The starting design is a 66-residue minibinder whose two helices lie against a bacterial protein annotated as containing a putative restriction endonuclease domain. Every structure and binding outcome here is a computed prediction, and none has been tested in an assay.

Target sequence: MHWARQSKSVDDYLEGELSSDVRHEYVDGEVYAMVGASDRHGLIAGNLHSALNLRLPDRCQVFMADMKVRIQAAERDIFYYPDVLVSCDPGDRERYYRERPCLVVEVLSPHTERLDRFEKSLFYRQLDALEEYVLVAQDYRQVEVFRRADQWQAIKYTEGTVPLRSVDLTVTLDEVYRRTGR

Starting binder: MTPEERKRHYLKIMSIIPDIRRRLIEKLQALLAAGDPEDAEEISATEKMIKLSLEAADERRAKYNQ

Folding the sequences together gives this model.
């Protein structure tokens, strides 16, 4: 008799995250411990959070790193902690996760870039509310924006301004990379 | 993630991607069967997501070739 590996339920995952010293991503019953980010990674995420938080209307909420997004893809549950997320839907108010972000930002690192570019991008795009997915390089000045309105065609920004149409705001690369030395 | 966790994570993701691709293909077939010219942008977006699901499988192909 072969014992199946026991799958962790969503409720058990969420309860465990409340008491854990380490955050975990959740993919269809499995949890994966997250590792710490570089100083530059944190600066970029913080710069974007600050710029958005200052200018978003009150109905929009922006979170940095500590808020989960719940993705339902092919009847499976996935939870990620994006570097920055924005939800402007007043009904999207679960205490420990969001389900309807309009904007998700990931700051790339060498170990995660393929995952952020392909697999996570595919999963995030399953969110009907998502309008923009943004990839930010940390070692050089590049912001890539994938927009639902442009059929997810990548647009690269290496100088000047980056329109964030999901939130009707524009940020500059100078704001994104402030204090990073880039 | 540790290397062991990264491999386990990858294998889990690869078990999900075919199900997502199947649903995208079903969606594309329904859009094409409807023949509505107003669906052109949605058809293009769906085709791009199917392509993305194939690119996400590159690691599986590499393992197959070993």
């Amino acid at each position: 008799m072969h014992w199946a590996r026991q799958s962790k339920s969503v409720d058990d995952y969420l309860e465990g995250e409340l008491s854990s010293d380490v955050r975990h991503e959740y993919v269809d019953g499995e949890v994966y411990a997250m590792v710490g980010a570089s100083d530059r990674h944190g600066l970029i995420a913080g710069n974007l959070h600050s710029a958005l938080n200052l200018r978003l209307p009150d109905r929009c909420q922006v979170f940095m790193a500590d808020m989960k997004v719940r993705i339902q893809a092919a009847e499976r549950d996935i939870f990620y902690y994006p570097d920055v997320l924005v939800s402007c839907d007043p009904g999207d108010r679960e205490r420990y996760y969001r389900e309807r972000p309009c904007l998700v930002v990931e700051v790339l690192s060498p170990h995660t870039e393929r995952l952020d570019r392909f697999e996570k991008s595919l999963f995030y795009r399953q969110l009907d509310a998502l309008e923009e997915y943004v990839l930010v390089a940390q070692d050089y000045r590049q912001v890539e924006v994938f927009r639902r309105a442009d059929q997810w065609q990548a647009i690269k920004y290496t100088e000047g301004t980056v329109p964030l149409r999901s939130v009707d705001l524009t940020v500059t690369l100078d704001e994104v990379y402030r204090r990073t030395g880039r | 993630m540790t290397p062991e966790e990264r491999k386990r994570h990858y294998l889990k993701i690869m078990s999900i991607i075919p199900d997502i691709r199947r649903r995208l293909i079903e969606k594309l077939q329904a859009l094409l069967a409807a023949g509505d010219p107003e669906d052109a942008e949605e058809i293009s977006a769906t085709e791009k997501m199917i392509k993305l699901s194939l690119e996400a499988a590159d690691e599986r192909r590499a393992k197959y070739n070993q």

The binder's first helix runs from the target's Tyr32 to its 73–76 segment. Along the way, binder Arg8, Lys12, Asp19 and Arg23 form salt bridges with target Glu30, Asp28, Arg76 and Glu75, respectively, while binder Ile13, Ile16, Ile17 and Ile20 gather around target Phe123. The second helix crosses target Gln151 and follows the helix bearing Phe118, Leu122 and Arg125. Each round mutates the incumbent, the best binder so far, and is judged against it.

## Round 1: positions 13, 52 and 56

I13T+L52F+A56T is predicted to strengthen binding. In the binder's second helix, Phe52 keeps the leucine's contacts with target Phe118, Leu122 and Arg125, though not Ser121, and Thr56 touches Phe118 where the alanine touched Glu119. Binder Thr13 still meets target Glu119 and Phe123, and binder Ser44 gains a hydrogen bond to target Gln151. Fuller coverage of the nonpolar surface around Phe118 may explain the gain, but no single mutation can be credited. All three are carried forward.

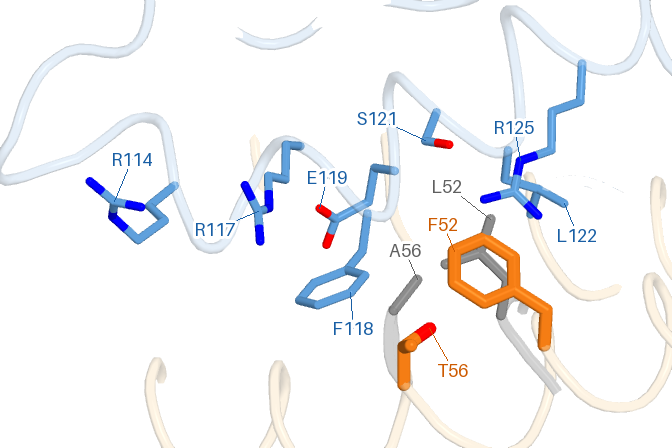
L52F and A56T near target Phe118, Leu122 and Arg125, with old side chains gray, new ones orange and target residues blue. Throughout, dashed lines are the polar contacts of just the one model drawn; the text follows the consensus of the predictions, so the two can differ.

## Round 2: positions 10 and 17

With Y10F+I17N, predicted affinity is far lower, and the model cannot place the binder reliably. In the incumbent's first helix, Tyr10 only grazes target Glu119, whereas Ile17 rests on target Leu122 and Phe123. A polar amide against those hydrophobic residues is the likelier problem. Neither mutation is kept.

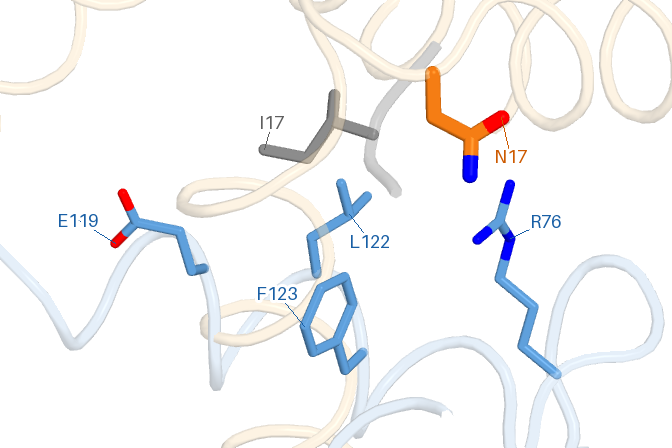
I17N overlaid on the incumbent's pose, near target Leu122 and Phe123.

## Round 3: positions 7 and 60

K7E+R60H is expected to help. Binder position 7 has no lasting target contact with either side chain. In the second helix, His60 trades the arginine's salt bridge to target Glu119 for a hydrogen bond and no longer reaches Phe118. Elsewhere, binder Ser15 gains hydrogen bonds to target Arg76, and the backbone of binder Arg8 gains one to target Tyr32. The benefit may come from a small reseating of the first helix. Both mutations join the incumbent.

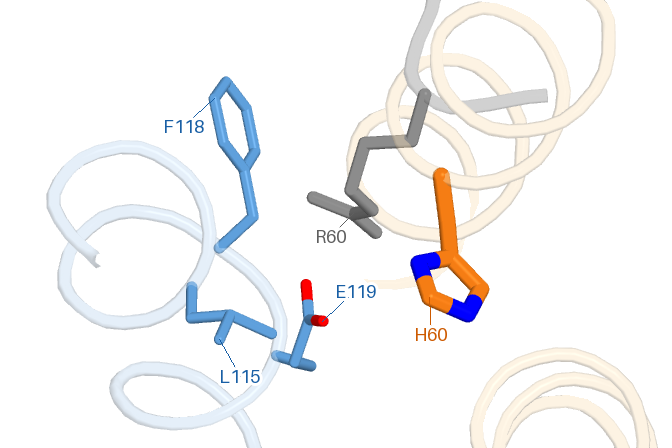
R60H beside target Leu115, Phe118 and Glu119.

## Round 4: positions 8, 49 and 59

R8N+M49V+E59F is predicted to weaken binding sharply. Binder Asn8 loses the arginine's salt bridge to target Glu30 and only brushes Tyr32. In the binder's second helix, the shorter Val49 leaves target Arg125 and makes only faint contacts nearby, while Phe59 lies against target Arg114 without the glutamate's charge pairing. Losing salt bridges on both helices could account for the drop, and the incumbent stands.

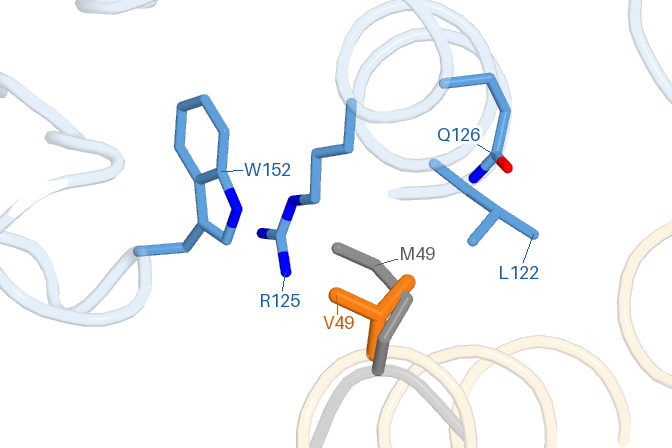
M49V among target Leu122, Arg125, Gln126 and Trp152.

## Round 5: positions 8 and 45

By the model, R8G+A45S is much less likely to bind, and no dependable pose emerges. Glycine removes the binder side chain that paired with target Glu30, and it also tends to destabilize helices. Binder Ala45, which sat against target Gln151, changes more modestly. Position 8 is the stronger suspect, but the pair is discarded without being separated.

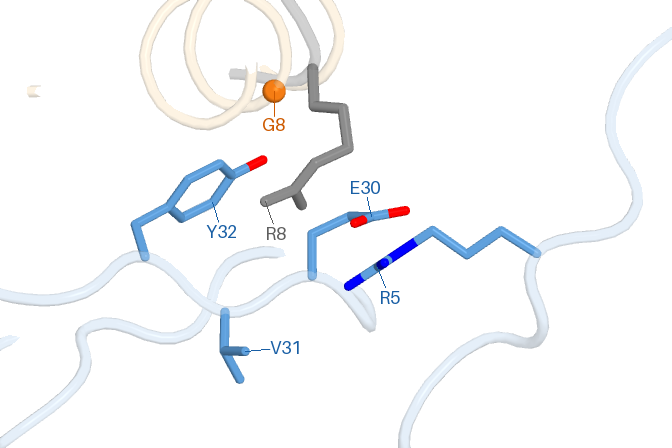
R8G overlaid on the incumbent's pose, near target Arg5, Glu30 and Tyr32.

## Round 6: position 21

R21T leaves predicted affinity essentially unchanged. Neither arginine nor threonine at this first-helix position holds a contact with the target, which fits the neutral result. A few contacts shift elsewhere, including a new salt bridge from binder Lys63 to target Glu113, without net benefit. Arg21 stays.

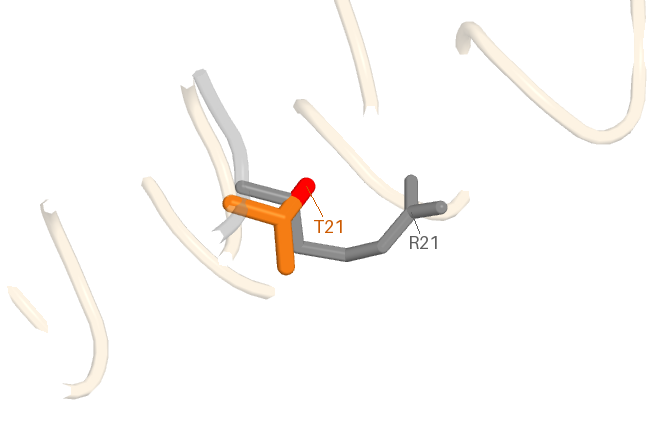
R21T, with no target residue near enough to be drawn.

## Round 7: positions 19 and 20

D19Y+I20Y is expected to hurt badly, leaving the model without a credible complex. The incumbent's Asp19 pairs with target Arg76, and its Ile20 nestles among target Ala73, Phe123 and Gln126. The tyrosines remove that charge pair and probably crowd a site suited to a compact side chain. Both are dropped.

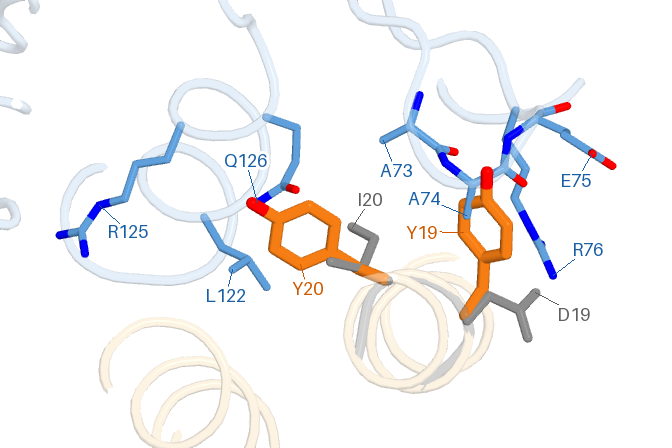
D19Y and I20Y overlaid on the incumbent's pose, near target Ala73, Arg76 and Gln126.

## Round 8: positions 16, 55 and 59

Predicted affinity falls steeply with I16W+E55Q+E59D. Binder Trp16 retains the isoleucine's contacts with target Arg76 and Phe123, spreads onto Val27, Asp28, Asp77 and Ile78, and hydrogen-bonds to the Ala73 backbone. In the binder's second helix little changes, with Gln55 still skimming target Phe118 and Asp59 still paired with target Arg114.

Meanwhile, binder Arg8 and Ser15 lose backbone hydrogen bonds to the target. The bulky indole may displace the first helix, so its wider reach need not mean a better fit. The incumbent is retained.

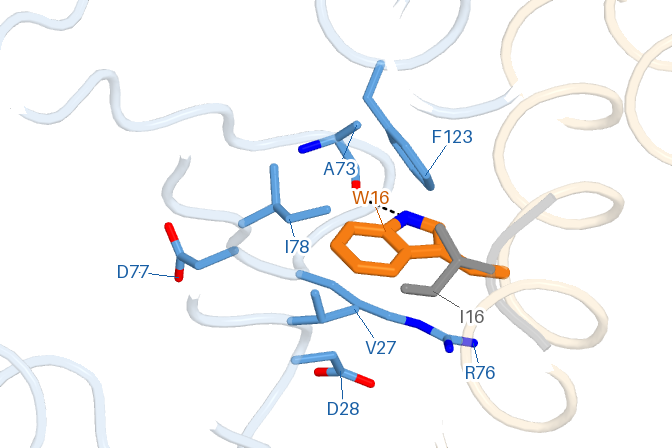
I16W among target Val27, Ala73, Arg76, Ile78 and Phe123.

## Round 9: positions 8, 52 and 63

R8D+F52W+K63E makes binding far less likely, by the model. Binder Asp8 hydrogen-bonds to target Tyr32 but loses the bridge to Glu30, whose charge it now shares. Binder Trp52 touches the same residues as the phenylalanine, and binder Glu63 gains a salt bridge to target Arg114. The binder's Ser15 and Ser44 lose their hydrogen bonds. Charge reversal at position 8 plausibly outweighs any benefit at 63, though the larger ring may also be costly. None is adopted.

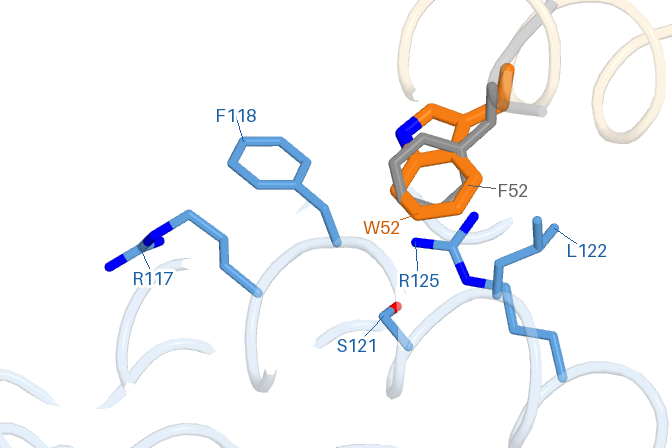
F52W against target Phe118, Ser121, Leu122 and Arg125.

## Round 10: positions 11, 44 and 55

L11A+S44A+E55R is predicted to weaken binding. Binder position 11 is off the interface before and after, and Arg55 gives up the glutamate's faint contact with target Phe118. The clearest local loss is at binder position 44, where alanine lacks the hydroxyl that bonded to target Gln151. Contacts also rearrange along the first helix, so the cause may be shared. The incumbent is unchanged.

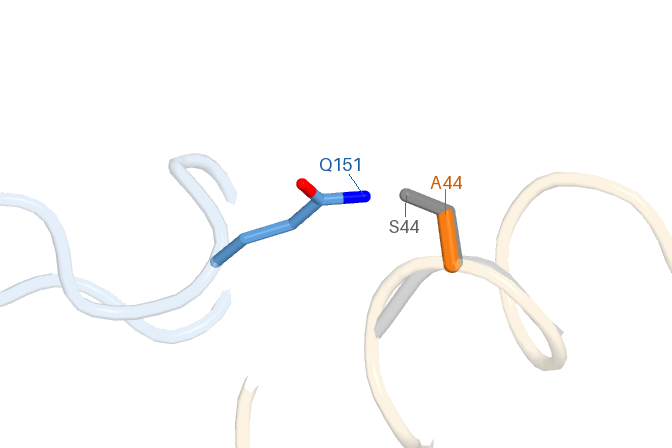
S44A next to target Gln151.

## Round 11: positions 17, 23 and 44

For I17K+R23Q+S44A, predicted affinity is much lower, and the model settles on no trustworthy arrangement. Lysine puts a charge where the binder's Ile17 met target Leu122. The other mutations remove binder Arg23's salt bridge to target Glu75 and binder Ser44's hydrogen bond to target Gln151. Any of these could contribute, and all are set aside.

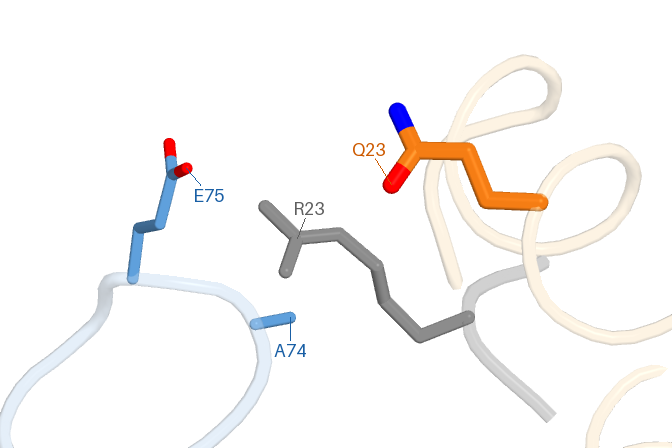
R23Q overlaid on the incumbent's pose, beside target Ala74 and Glu75.

## Round 12: position 20

I20H is expected to hurt severely, and the binder's placement becomes uncertain. This lone mutation shows how sensitive the position is. A flat, polar imidazole probably cannot replace the branched hydrocarbon that fits among target Ala73, Phe123 and Gln126. The binder keeps Ile20.

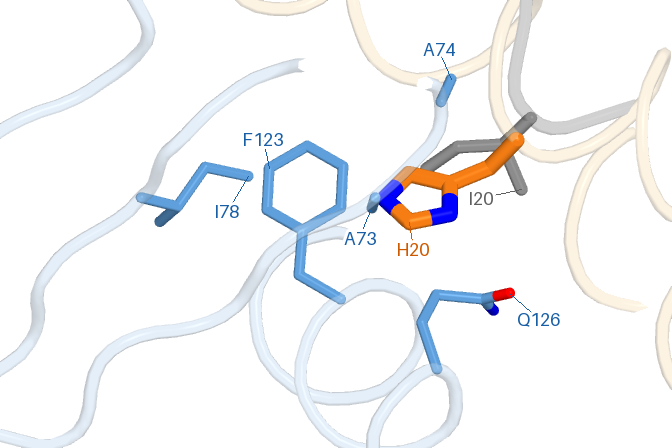
I20H overlaid on the incumbent's pose, near target Ala73, Phe123 and Gln126.

## Round 13: positions 20, 45 and 66

The model rates I20L+A45L+Q66F as less likely to bind. Binder Leu20 keeps target Phe123 and Gln126 but exchanges Ala73 for Leu122. Binder Leu45 reaches target Arg148 as well as Gln151, while the terminal position 66 stays off the interface. Hydrogen bonds from binder Ser15 to target Arg76 and from binder Lys48 to target Gln151 disappear. Leucine seems better tolerated at 20 than the rings tried, but altered shape there or added bulk at 45 may disturb the fit. The variant is not kept.

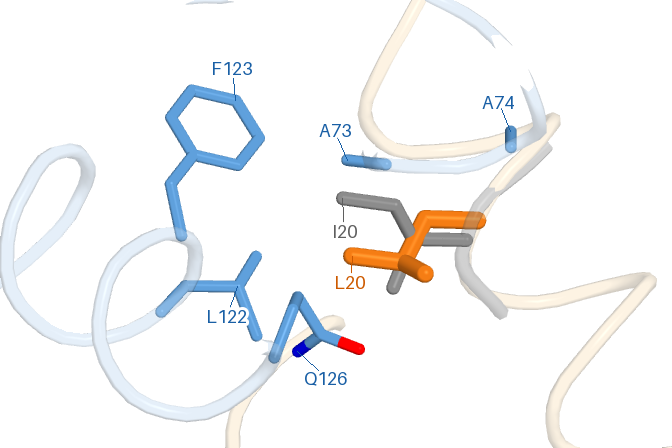
I20L near target Ala73, Leu122, Phe123 and Gln126.

## Round 14: positions 52 and 66

F52L+Q66F lowers predicted affinity. Binder Leu52 touches the same target residues as the phenylalanine, including Phe118 and Leu122, and position 66 again makes no lasting contact. The binder's Ser44 and Lys48 lose their hydrogen bonds to target Gln151. Leucine may fill the site less fully and let the second helix shift, though an effect of Phe66 cannot be excluded. The incumbent holds.

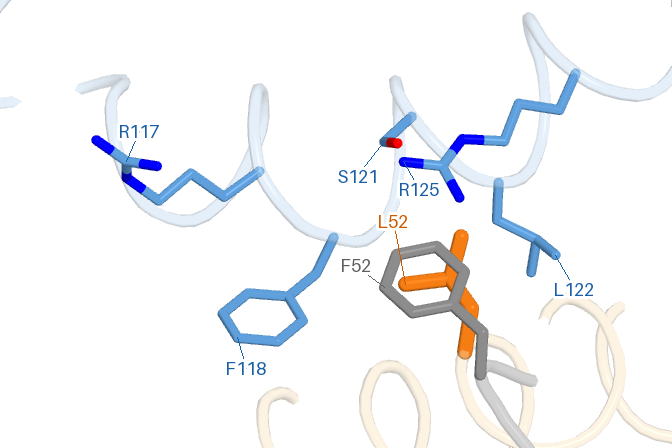
F52L against target Phe118, Ser121, Leu122 and Arg125.

## Round 15: positions 17, 48 and 53

I17L+K48L+S53I is predicted to weaken binding greatly, with no convincing docked structure. In the incumbent, Ile17 and Ser53 both touch target Leu122, so reshaping one and enlarging the other may overcrowd it. Binder Leu48 also cannot supply the lysine's hydrogen bond to target Gln151. These hydrophobic replacements are all dropped.

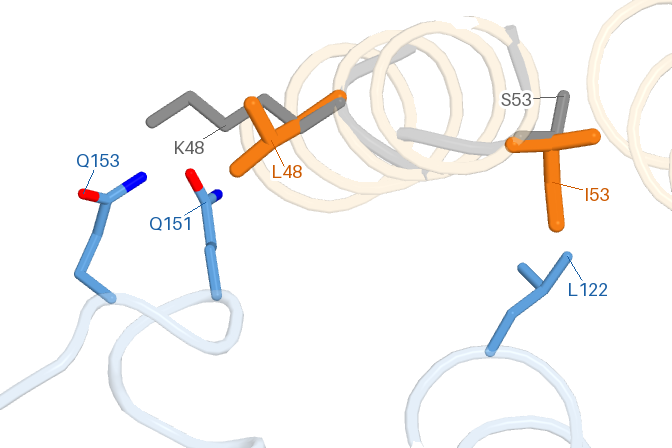
K48L and S53I overlaid on the incumbent's pose, near target Leu122, Gln151 and Gln153.

## Round 16: positions 9, 12 and 52

H9F+K12F+F52L is expected to hurt considerably. Binder Phe9 stays against target Tyr32, as the histidine did. Binder Phe12 touches target Val27 and Phe123 but forfeits the lysine's salt bridge and hydrogen bond to Asp28, and binder Leu52 loses target Phe118 this time. The drop exceeds that of round 14, which also carried F52L, suggesting an added cost from the first-helix mutations, most plausibly at 12. Nothing is carried forward.

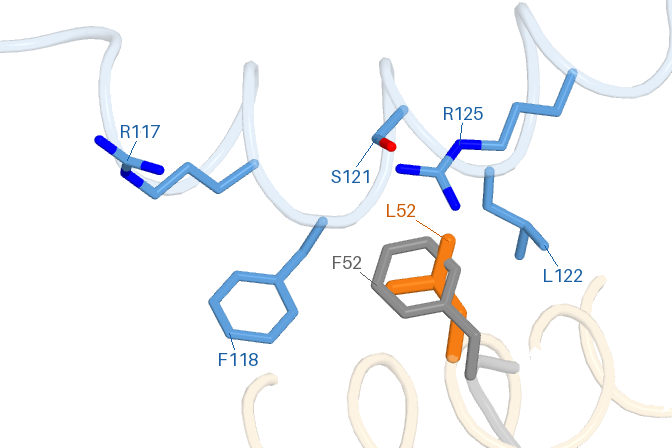
F52L beside target Phe118, Leu122 and Arg125.

## Round 17: position 63

With K63D, predicted affinity is higher. Near the end of the binder's second helix, Lys63 lay against target Arg114, placing like charges together. Aspartate keeps the contact and adds a salt bridge, the likely source of the gain. Glutamate made the same pairing in round 9, where the accompanying mutations may have masked a benefit. This variant becomes the incumbent.

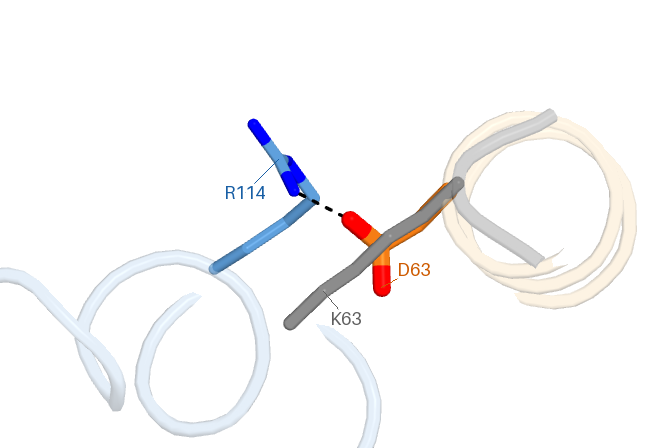
K63D beside target Arg114.

## The resulting design

The best design overall carries K7E+I13T+L52F+A56T+R60H+K63D. It is predicted to bind much more strongly than the start, and its interface is modelled with confidence.

Final binder: MTPEERERHYLKTMSIIPDIRRRLIEKLQALLAAGDPEDAEEISATEKMIKFSLETADEHRADYNQ

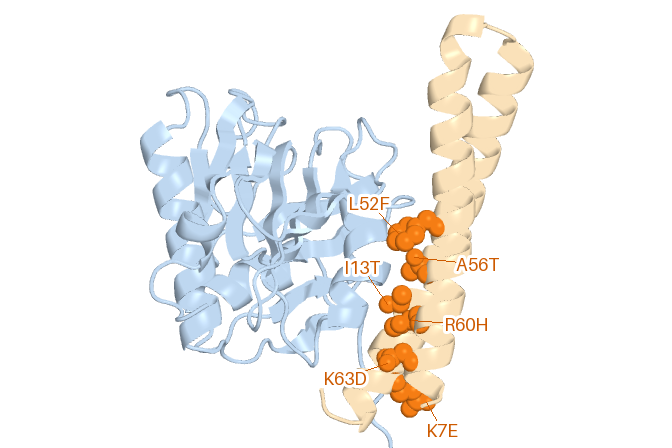
The final complex, with the target pale blue, the binder pale orange and the side chains that differ from the start shown as orange spheres.

## What the predictions favor

The predictions favor a closely fitted hydrophobic center over target Phe118, Leu122 and Phe123. The binder supplies isoleucine at 16, 17 and 20, with phenylalanine at 52 and small side chains at 53 and 56. Every variant that replaces one of these isoleucines fares worse, although only position 20 is tested alone.

Around that center, the model prefers complementary charges. Binder Arg8, Lys12 and Arg23 meet target Glu30, Asp28 and Glu75, while binder Asp19 and Asp63 meet target Arg76 and Arg114. The aspartate at 63 is the only gain traced to a single mutation. Hydrogen bonds from binder Ser15 to target Arg76, and from binder Ser44 and Lys48 to target Gln151, also look worth preserving, since they often vanish in poorer variants.

The changes to avoid, on these predictions, are rings at binder positions 16 and 20, polar or charged residues at 17, and any loss of the first helix's salt bridges. Most of that evidence comes from combined mutations, and it suggests that this target rewards matching shape and charge more than extra hydrophobic bulk.